# Reading a minibinder's interface with an archaeal nucleotidyltransferase domain

A valine in one of the target's helices makes a natural landmark for this site, because side chains from the starting binder's second and third helices converge on it. The target is a nucleotidyltransferase domain-containing protein from a Euryarchaeota archaeon, and the binder is a helical protein of 81 residues.

Target sequence: MVRRIVERFDPQRIILFGSRARGSARPDSDADLLVVMDVEGSRFEATTRVRMCVRGMGLPKDIVVVTPRDMEKYADAAGSVIQAALREGKVLYERAAG

Starting binder: MTLQEEFEQDFRPWAVEYLLKKSPGMSREEANELFDFEMEGAKESPMVAKQVLDFIEEIAEATGDYKRAARLIEKFKRAQQ

A model of the two together, with the target as the first chain:
């Protein structure tokens, strides 16, 4: 799953998020992914493309795409899903610095 | 006006004022942009919808205004149906 997203979309980062990342989840709890990548059009079209890429693989129930600029703008903003993911999430993939 | 639009109109002023106090370097324009960003996400993502609920509760805790939070949570849940 992560490998397919990386190969298709070349994201900067993928963060596991939600109850599974916090360690409080039941065994059947959904996994949620925040995918940080450049977007040429709408963020929702990009989210749809990533969801379609992994459809039928059976793990994440929700995927949200944000841009690297969104990450910079909202990392410390109260109320943002980005701040929540950075505080509670687990980095599954990060592009090598370079 | 849709249920989602009624929710956003009711919630936005309260959320923006909190954001301005919590994040001193944030302009009102930036606070409204973040609000729009999260509302758009909540329409498509249960993950972001949950974050909106958590944010309403955070503001209630900070302000003591639990009555407004309860009203907003009910409006939001109806809009999500």
């Amino acid at each position: 799953m992560v490998r397919r997203i990386v190969e298709r979309f070349d994201p900067q980062r993928i963060i596991l998020f939600g109850s599974r990342a916090r360690g409080s989840a039941r065994p059947d709890s959904d996994a949620d992914l925040l995918v940080v990548m450049d977007v040429e059009g709408s963020r929702f079209e990009a989210t749809t493309r990533v969801r379609m890429c992994v459809r039928g693989m059976g793990l994440p129930k929700d995927i949200v795409v944000v841009t690297p600029r969104d990450m910079e703008k909202y990392a410390d903003a109260a109320g943002s899903v980005i701040q929540a993911a950075l505080r509670e999430g687990k980095v599954l993939y990060e592009r090598a610095a370079g | 006006m849709t249920l989602q639009e009624e929710f956003e109109q009711d919630f936005r002023p309260w959320a923006v004022e909190y954001l301005l106090k919590k994040s001193p370097g944030m302009s009102r324009e930036e606070a409204n942009e973040l609000f729009d960003f999260e509302m758009e996400g909540a329409k498509e993502s249960p993950m972001v919808a949950k974050q909106v609920l958590d944010f309403i509760e955070e503001i209630a805790e900070a302000t003591g205004d639990y009555k407004r939070a309860a009203r907003l949570i009910e409006k939001f849940k109806r809009a999500q149906q």

All structures here are computed, so every effect on binding is a prediction rather than a measurement.

The landmark is the target's Val81. Around it lie a loop containing Ala78, Gly79 and Ser80, strands carrying Phe17, Asp62 and Val64, and helices presenting Arg43, Phe44, Asp70 and Tyr74. Each step makes one or more substitutions in the incumbent, the best binder so far, and is judged against it.

## Phe37Leu

The binder's Phe37, in helix 2, packs against the target's Arg43, Asp70, Tyr74 and Ile82, and its backbone hydrogen-bonds to Arg43. Does leucine here compromise predicted binding?

Yes, it does, and the incumbent stays. The variant has no reliable docking position. Leucine is hydrophobic but smaller and not flat, so it probably covers this patch less well than a ring.

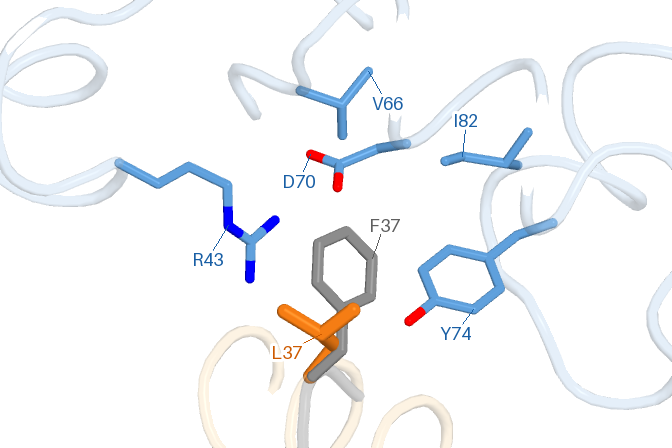
Phe37Leu laid onto the earlier pose near the target's Arg43, Asp70, Tyr74 and Ile82, with the old side chain gray, the new one orange and target residues blue. These views use one predicted model apiece and draw its polar contacts as dashes; the description keeps to bonds found in a majority of the models.

## Phe37Val

Valine now replaces the same ring between the target's Arg43 and Tyr74. Would you expect tighter or looser binding?

Looser, the prediction says, and Phe37 stays. Again the binder cannot be placed with confidence. Valine is shorter still, which supports the idea that greasiness alone cannot fill this spot.

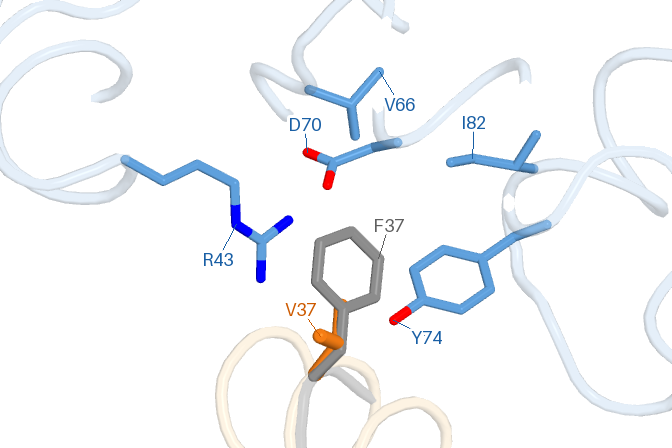
Phe37Val laid onto the earlier pose beside the target's Arg43, Asp70, Tyr74 and Ile82.

## Met47Leu

The binder's Met47, in helix 3, reaches the target's Phe17, Asp32, Asp62, Val64 and Val81, with a backbone hydrogen bond to Asp62. Would you keep a leucine here or drop it?

Drop it; predicted binding suffers, and no convincing complex emerges. Methionine's long, flexible chain likely threads among these residues in a way that branched leucine cannot.

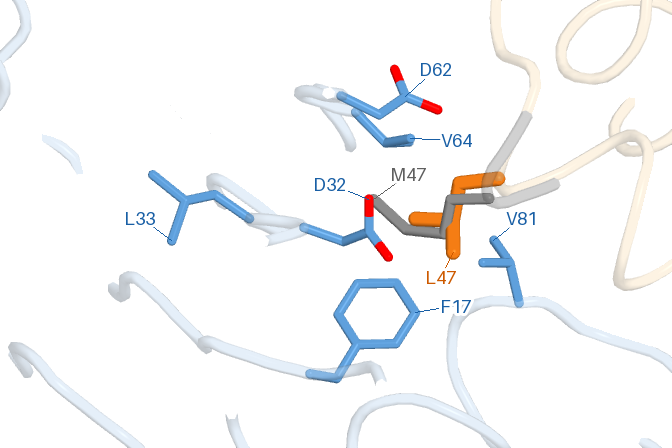
Met47Leu among the target's Phe17, Asp32, Asp62, Val64 and Val81.

## Phe55Ile

Further along helix 3, the binder's Phe55 lies on the target's Ala78 and Gly79. Which way, if any, does isoleucine move predicted binding?

Downward, so Phe55 remains. The docking becomes uncertain. Glycine leaves the loop's backbone exposed, and a flat ring plausibly rests there better than a branched chain.

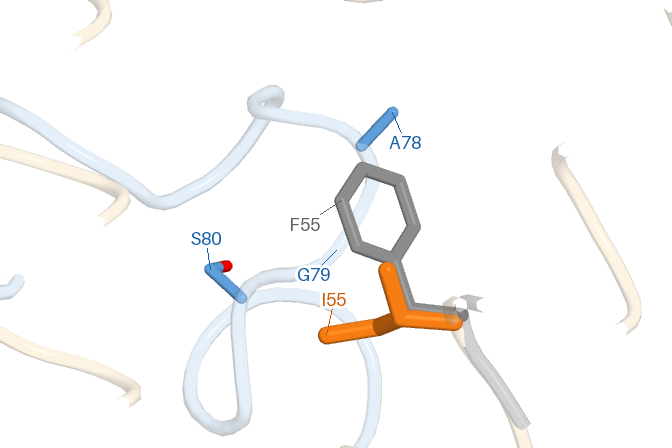
Phe55Ile laid onto the earlier pose by the target's Ala78, Gly79 and Ser80.

## Glu38Asp

The binder's Glu38, in helix 2, packs on the target's Ser80 and Val81 and hydrogen-bonds to the Val81 backbone. Does the shorter aspartate compromise predicted binding?

No, it roughly matches the incumbent, which stays. The binder sits differently, however: Asp38 touches the target's Phe44, hydrogen-bonds to Thr48 and forms a salt bridge with Arg51. The tie therefore does not show that the two acids can do the same job.

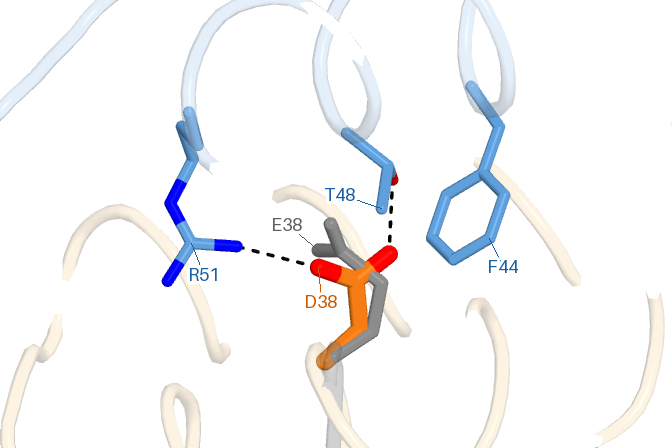
Glu38Asp, with the old binder laid onto the new pose, near the target's Phe44, Thr48 and Arg51.

## Gln51Gly

The binder's Gln51, in helix 3, leans on the target's Val81. With glycine in its place, should the binder hold more tightly or more loosely?

Far more loosely, by prediction, and the substitution is discarded. No dependable pose is found. Glycine removes the side chain and also tends to destabilize helices, and either effect could contribute.

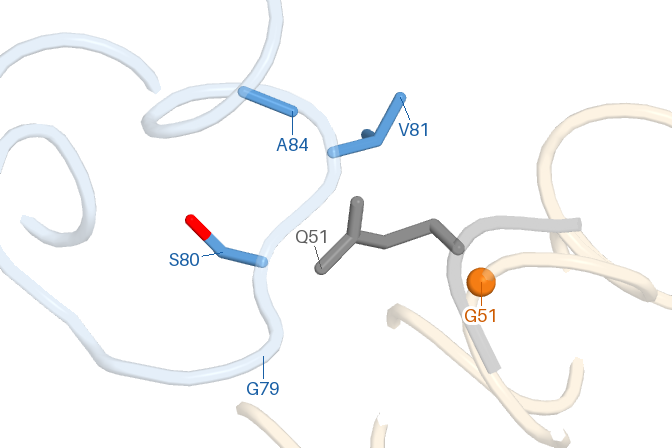
Gln51Gly facing the target's Gly79, Ser80, Val81 and Ala84.

## Pro46Lys

At the start of helix 3, the binder's Pro46 only grazes the target's Asp62. Is lysine one to keep or drop?

Keep it; predicted binding improves, giving a new incumbent. The backbone of Lys46 hydrogen-bonds to Asp62. Proline lacks an amide hydrogen, so the gain may come from restoring that donor more than from lysine's charge.

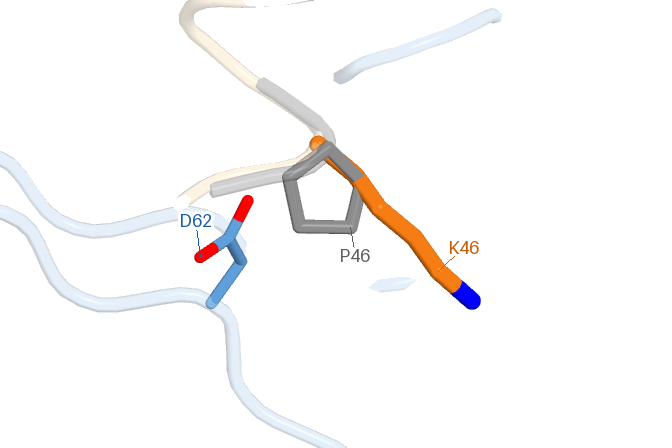
Pro46Lys next to the target's Asp62.

## Glu44Val

The binder's Glu44, at the end of helix 2, packs on the target's Phe44 and makes a backbone hydrogen bond to the target's Arg51. In which direction, if any, does valine shift predicted binding?

Upward, and Val44 joins the incumbent. The contacts are unchanged, so they do not explain the gain. A small nonpolar side chain may simply suit the aromatic ring better than a charged one.

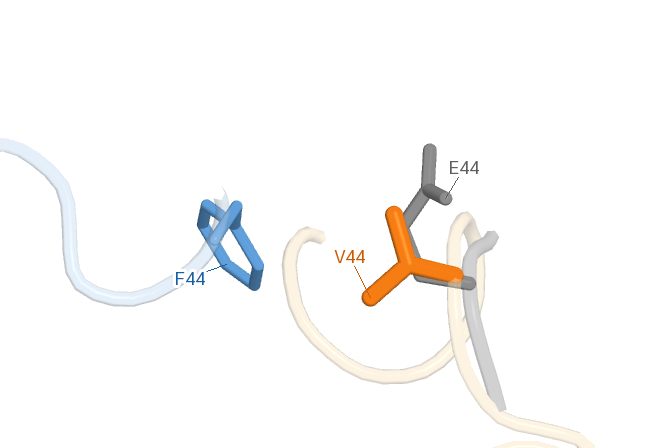
Glu44Val against the target's Phe44.

## Phe37Tyr

In this incumbent, the binder's Phe37 packs on the target's Arg43, Val66, Asp70, Tyr74 and Ile82, keeping its backbone bond to Arg43. Does tyrosine compromise predicted binding?

No, it is an improvement and is carried forward. Tyr37 gives up Val66 and the backbone bond but retains the other packing and hydrogen-bonds to Asp70. It seems to preserve the broad ring while offering the acid a hydroxyl partner.

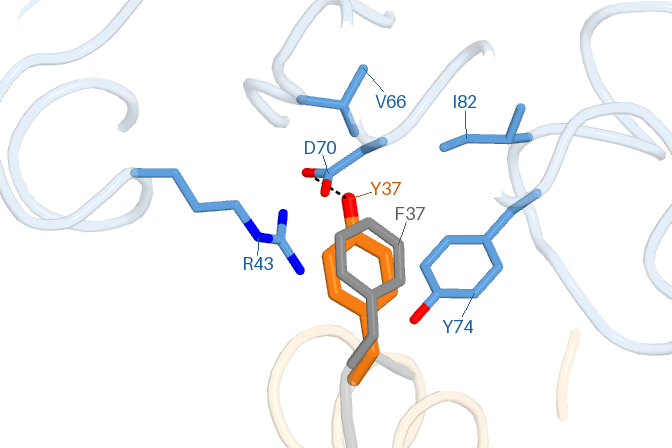
Phe37Tyr among the target's Arg43, Val66, Asp70, Tyr74 and Ile82.

## Gln51Met

The binder's Gln51 now touches the target's Gly79, Ser80 and Val81. Would methionine, similar in size but nonpolar, bind more tightly or more loosely?

Much more loosely, according to the model, so Gln51 stays. Met51 still meets Gly79 and Ser80 but loses Val81. Together with the glycine result, this suggests that glutamine's particular shape or polar tip matters, beyond its bulk.

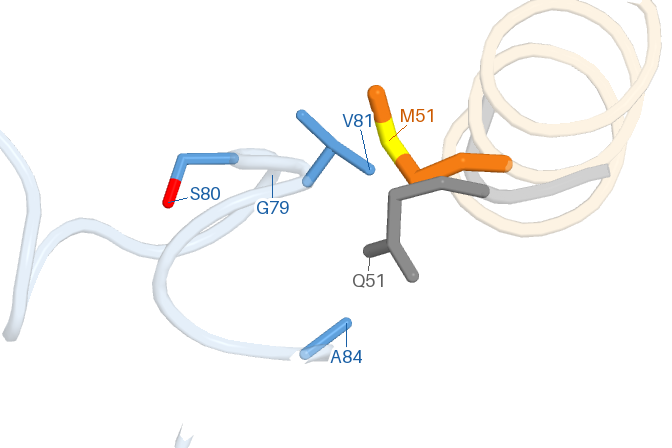
Gln51Met beside the target's Gly79, Ser80, Val81 and Ala84.

## Leu19Lys + Leu34Val + Phe55Trp

The binder's Leu19, in helix 1, rests on the target's Ala78, Leu34 in helix 2 on Tyr74, and Phe55 on Ala78 and Gly79. Would you keep this trio of substitutions or drop it?

Drop it; predicted binding suffers badly, and the binder has no trustworthy placement. Added charge, shorter reach and a bulkier ring could each disturb the hydrophobic packing, but their effects cannot be separated.

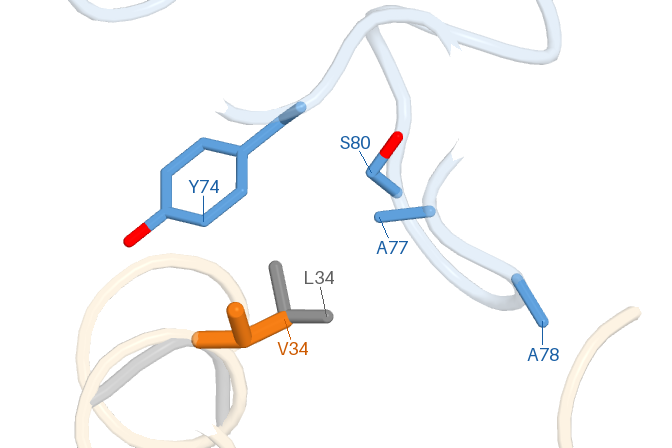
Leu34Val laid onto the earlier pose near the target's Tyr74, Ala77, Ala78 and Ser80.

## Glu40Phe + Val44Leu + Glu58Ile

The binder's Glu40 and Val44 both pack on the target's Phe44, while Glu58 in helix 3 brushes Ala78 and Gly79. Which way, if any, does predicted binding move?

Sharply downward, and none is kept. Phe40 only skims the target's Arg43 and Phe44, and Ile58 makes no lasting contact. Leu44 retains its predecessor's contacts and, like the binder's Val48, gains the target's Val64. Meanwhile Met47 stops packing on the target's Asp62, and Phe55 leaves Ala78. The larger side chains may nudge the binder out of place, though no single culprit is established.

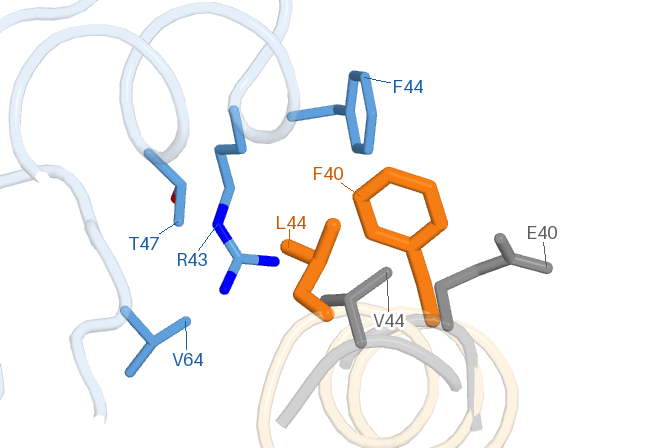
Val44Leu and Glu40Phe by the target's Arg43, Phe44, Thr47 and Val64.

## Gln4Arg + Leu19Ile + Leu53Lys

The binder's Leu19 packs on the target's Ala78, whereas Gln4 in helix 1 and Leu53 in helix 3 have no regular target partner. Does this combination compromise predicted binding?

No, it improves it, and all three enter the incumbent. Arg4 and Lys53 stay clear of the target, and Ile19 just brushes Ala78. The binder's Lys22 now packs on Ala78 and Glu38 on Val81, while Gln51 loses Ser80. A subtle resettling may be responsible, but no one substitution can take the credit.

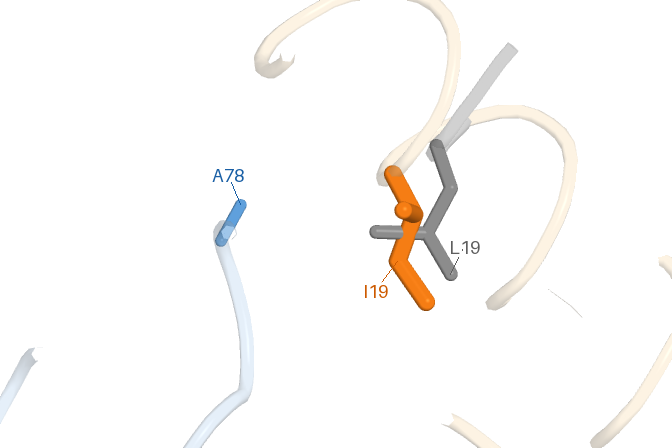
Leu19Ile near the target's Ala78.

## Lys46Leu + Gln51Arg + Phe55Asp

Along the binder's helix 3, the Lys46 backbone bonds to the target's Asp62, Gln51 touches Val81, and Phe55 covers Ala78 and Gly79. Would you expect this variant to bind more tightly or more loosely?

Far more loosely in the prediction, with no settled pose, so the incumbent stands. Charges replace two residues that were already sensitive to change. That is a plausible cause, though none of these substitutions is tested alone.

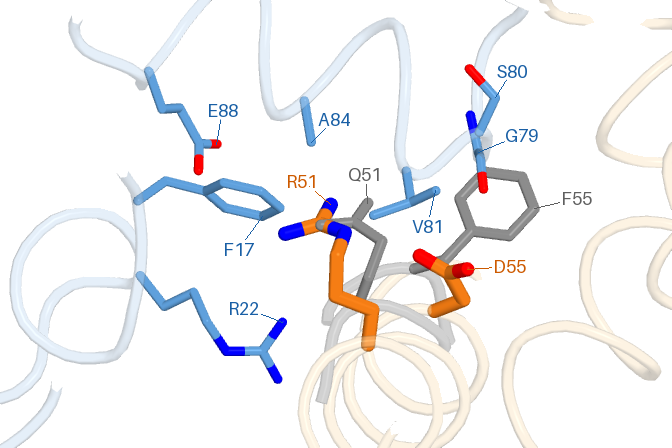
Gln51Arg and Phe55Asp near the target's Phe17, Arg22, Gly79, Ser80, Val81 and Glu88.

## Tyr37His

The binder's Tyr37 packs on the target's Arg43, Asp70 and Tyr74 and hydrogen-bonds to Asp70. Would you keep histidine or drop it?

Drop it; predicted binding weakens. Yet His37 packs on the same residues, bonds to Asp70, and adds side-chain and backbone hydrogen bonds to Arg43. The contacts alone do not account for the loss. As with leucine and valine, a smaller side chain may cover the patch less fully, which extra hydrogen bonds apparently cannot offset.

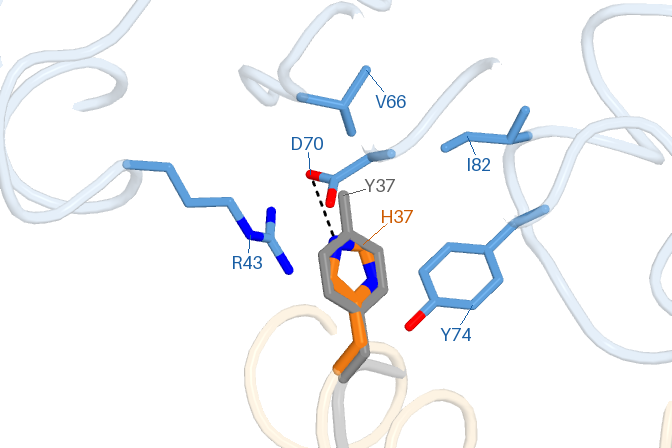
Tyr37His among the target's Arg43, Val66, Asp70, Tyr74 and Ile82.

## Glu40Arg + Gln51Leu + Phe55Asn

The binder's Glu40 sits on the target's Phe44, Gln51 on Val81, and Phe55 on Ala78 and Gly79. What is the direction of any change in predicted binding?

Steeply downward, and the set is discarded. The model cannot dock it reliably. The blame cannot be divided, but the result fits the earlier losses on replacing Gln51 or Phe55.

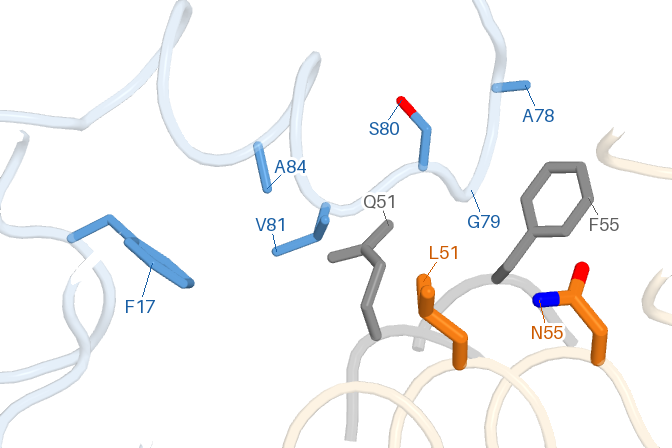
Gln51Leu and Phe55Asn beside the target's Phe17, Ala78, Gly79, Ser80 and Val81.

## Tyr66Phe

The binder's Tyr66, in helix 4, makes no sustained contact with the target. Does removing its hydroxyl compromise predicted binding?

No, the variant is about level with the incumbent, which stays. Phe66 is also off the interface, so the hydroxyl probably has little to offer binding.

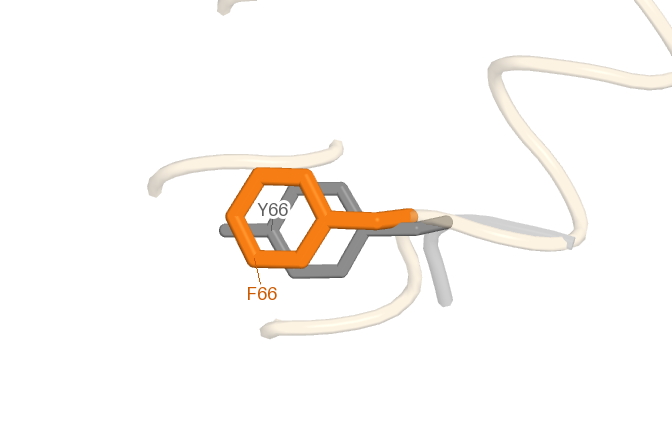
Tyr66Phe, with no target residue close enough to be drawn.

## Leu3Asp

Near the start of helix 1, the binder's Leu3 has no steady partner on the target. Would aspartate make binding tighter or looser?

Neither; it is predicted to bind about as well, and Leu3 remains. Asp3 finds no partner either, and the new charge is presumably too remote to matter.

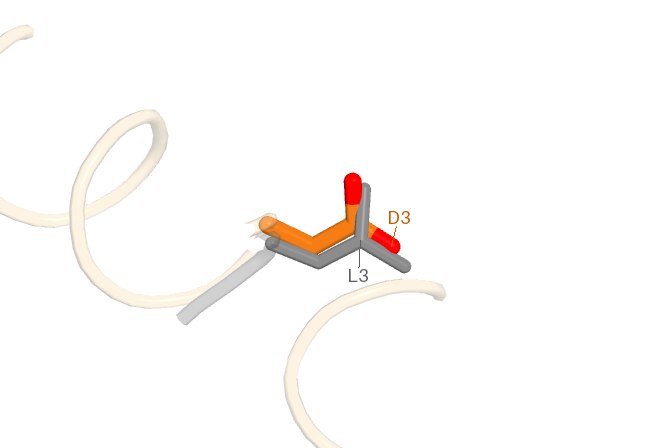
Leu3Asp, with no target residue near enough to show.

## Ile73Val

The binder's Ile73, in helix 4, also lies away from the interface. Would you keep valine or drop it?

Either way; predicted binding hardly shifts, so the incumbent keeps Ile73. Val73 makes no persistent target contact, and the binder seems to tolerate losing a methyl group here.

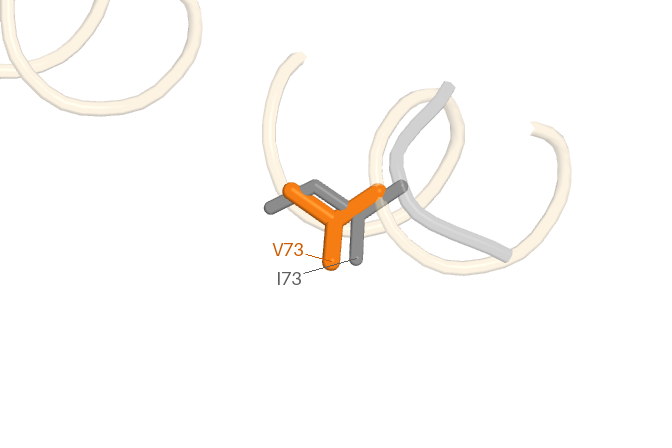
Ile73Val, with no target residue in range to be drawn.

## The resulting design

The best design overall carries Gln4Arg + Leu19Ile + Phe37Tyr + Glu44Val + Pro46Lys + Leu53Lys. It is predicted to bind far better than the starting binder, and its interface is modeled with confidence.

Final binder: MTLREEFEQDFRPWAVEYILKKSPGMSREEANELFDYEMEGAKVSKMVAKQVKDFIEEIAEATGDYKRAARLIEKFKRAQQ

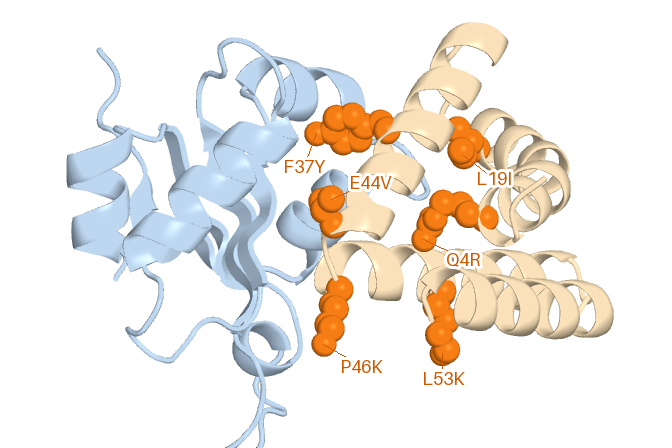
The whole final complex, with the target pale blue, the binder pale orange and side chains that differ from the start shown as orange spheres.

## What this target wants from a binder

The predictions favor an interface carried by the binder's helices 2 and 3. On helix 2, position 37 does best with a large aromatic ring against the target's Arg43 and Tyr74, ideally tyrosine, which also hydrogen-bonds to Asp70. At position 44, valine is preferred to glutamate against the target's Phe44. In the final model, the binder's Leu34 packs on the target's Tyr74, and Glu38 bonds to the backbone of Val81.

On helix 3, the predictions favor a backbone at position 46 that can donate a hydrogen bond to the target's Asp62, as lysine's does. They also favor flexible methionine at 47 reaching toward the target's Phe17 and Val64, glutamine at 51 against Val81, and phenylalanine at 55 over Ala78 and Gly79.

They argue against smaller side chains at binder position 37, proline at 46 and leucine at 47. Replacing Gln51 or Phe55 looks especially risky, since every variant that does so loses predicted binding. The substitutions tried at positions 3, 66 and 73, away from the target, make little difference, while added hydrophobic bulk or extra hydrogen bonds at the interface are no guarantee of a better predicted fit.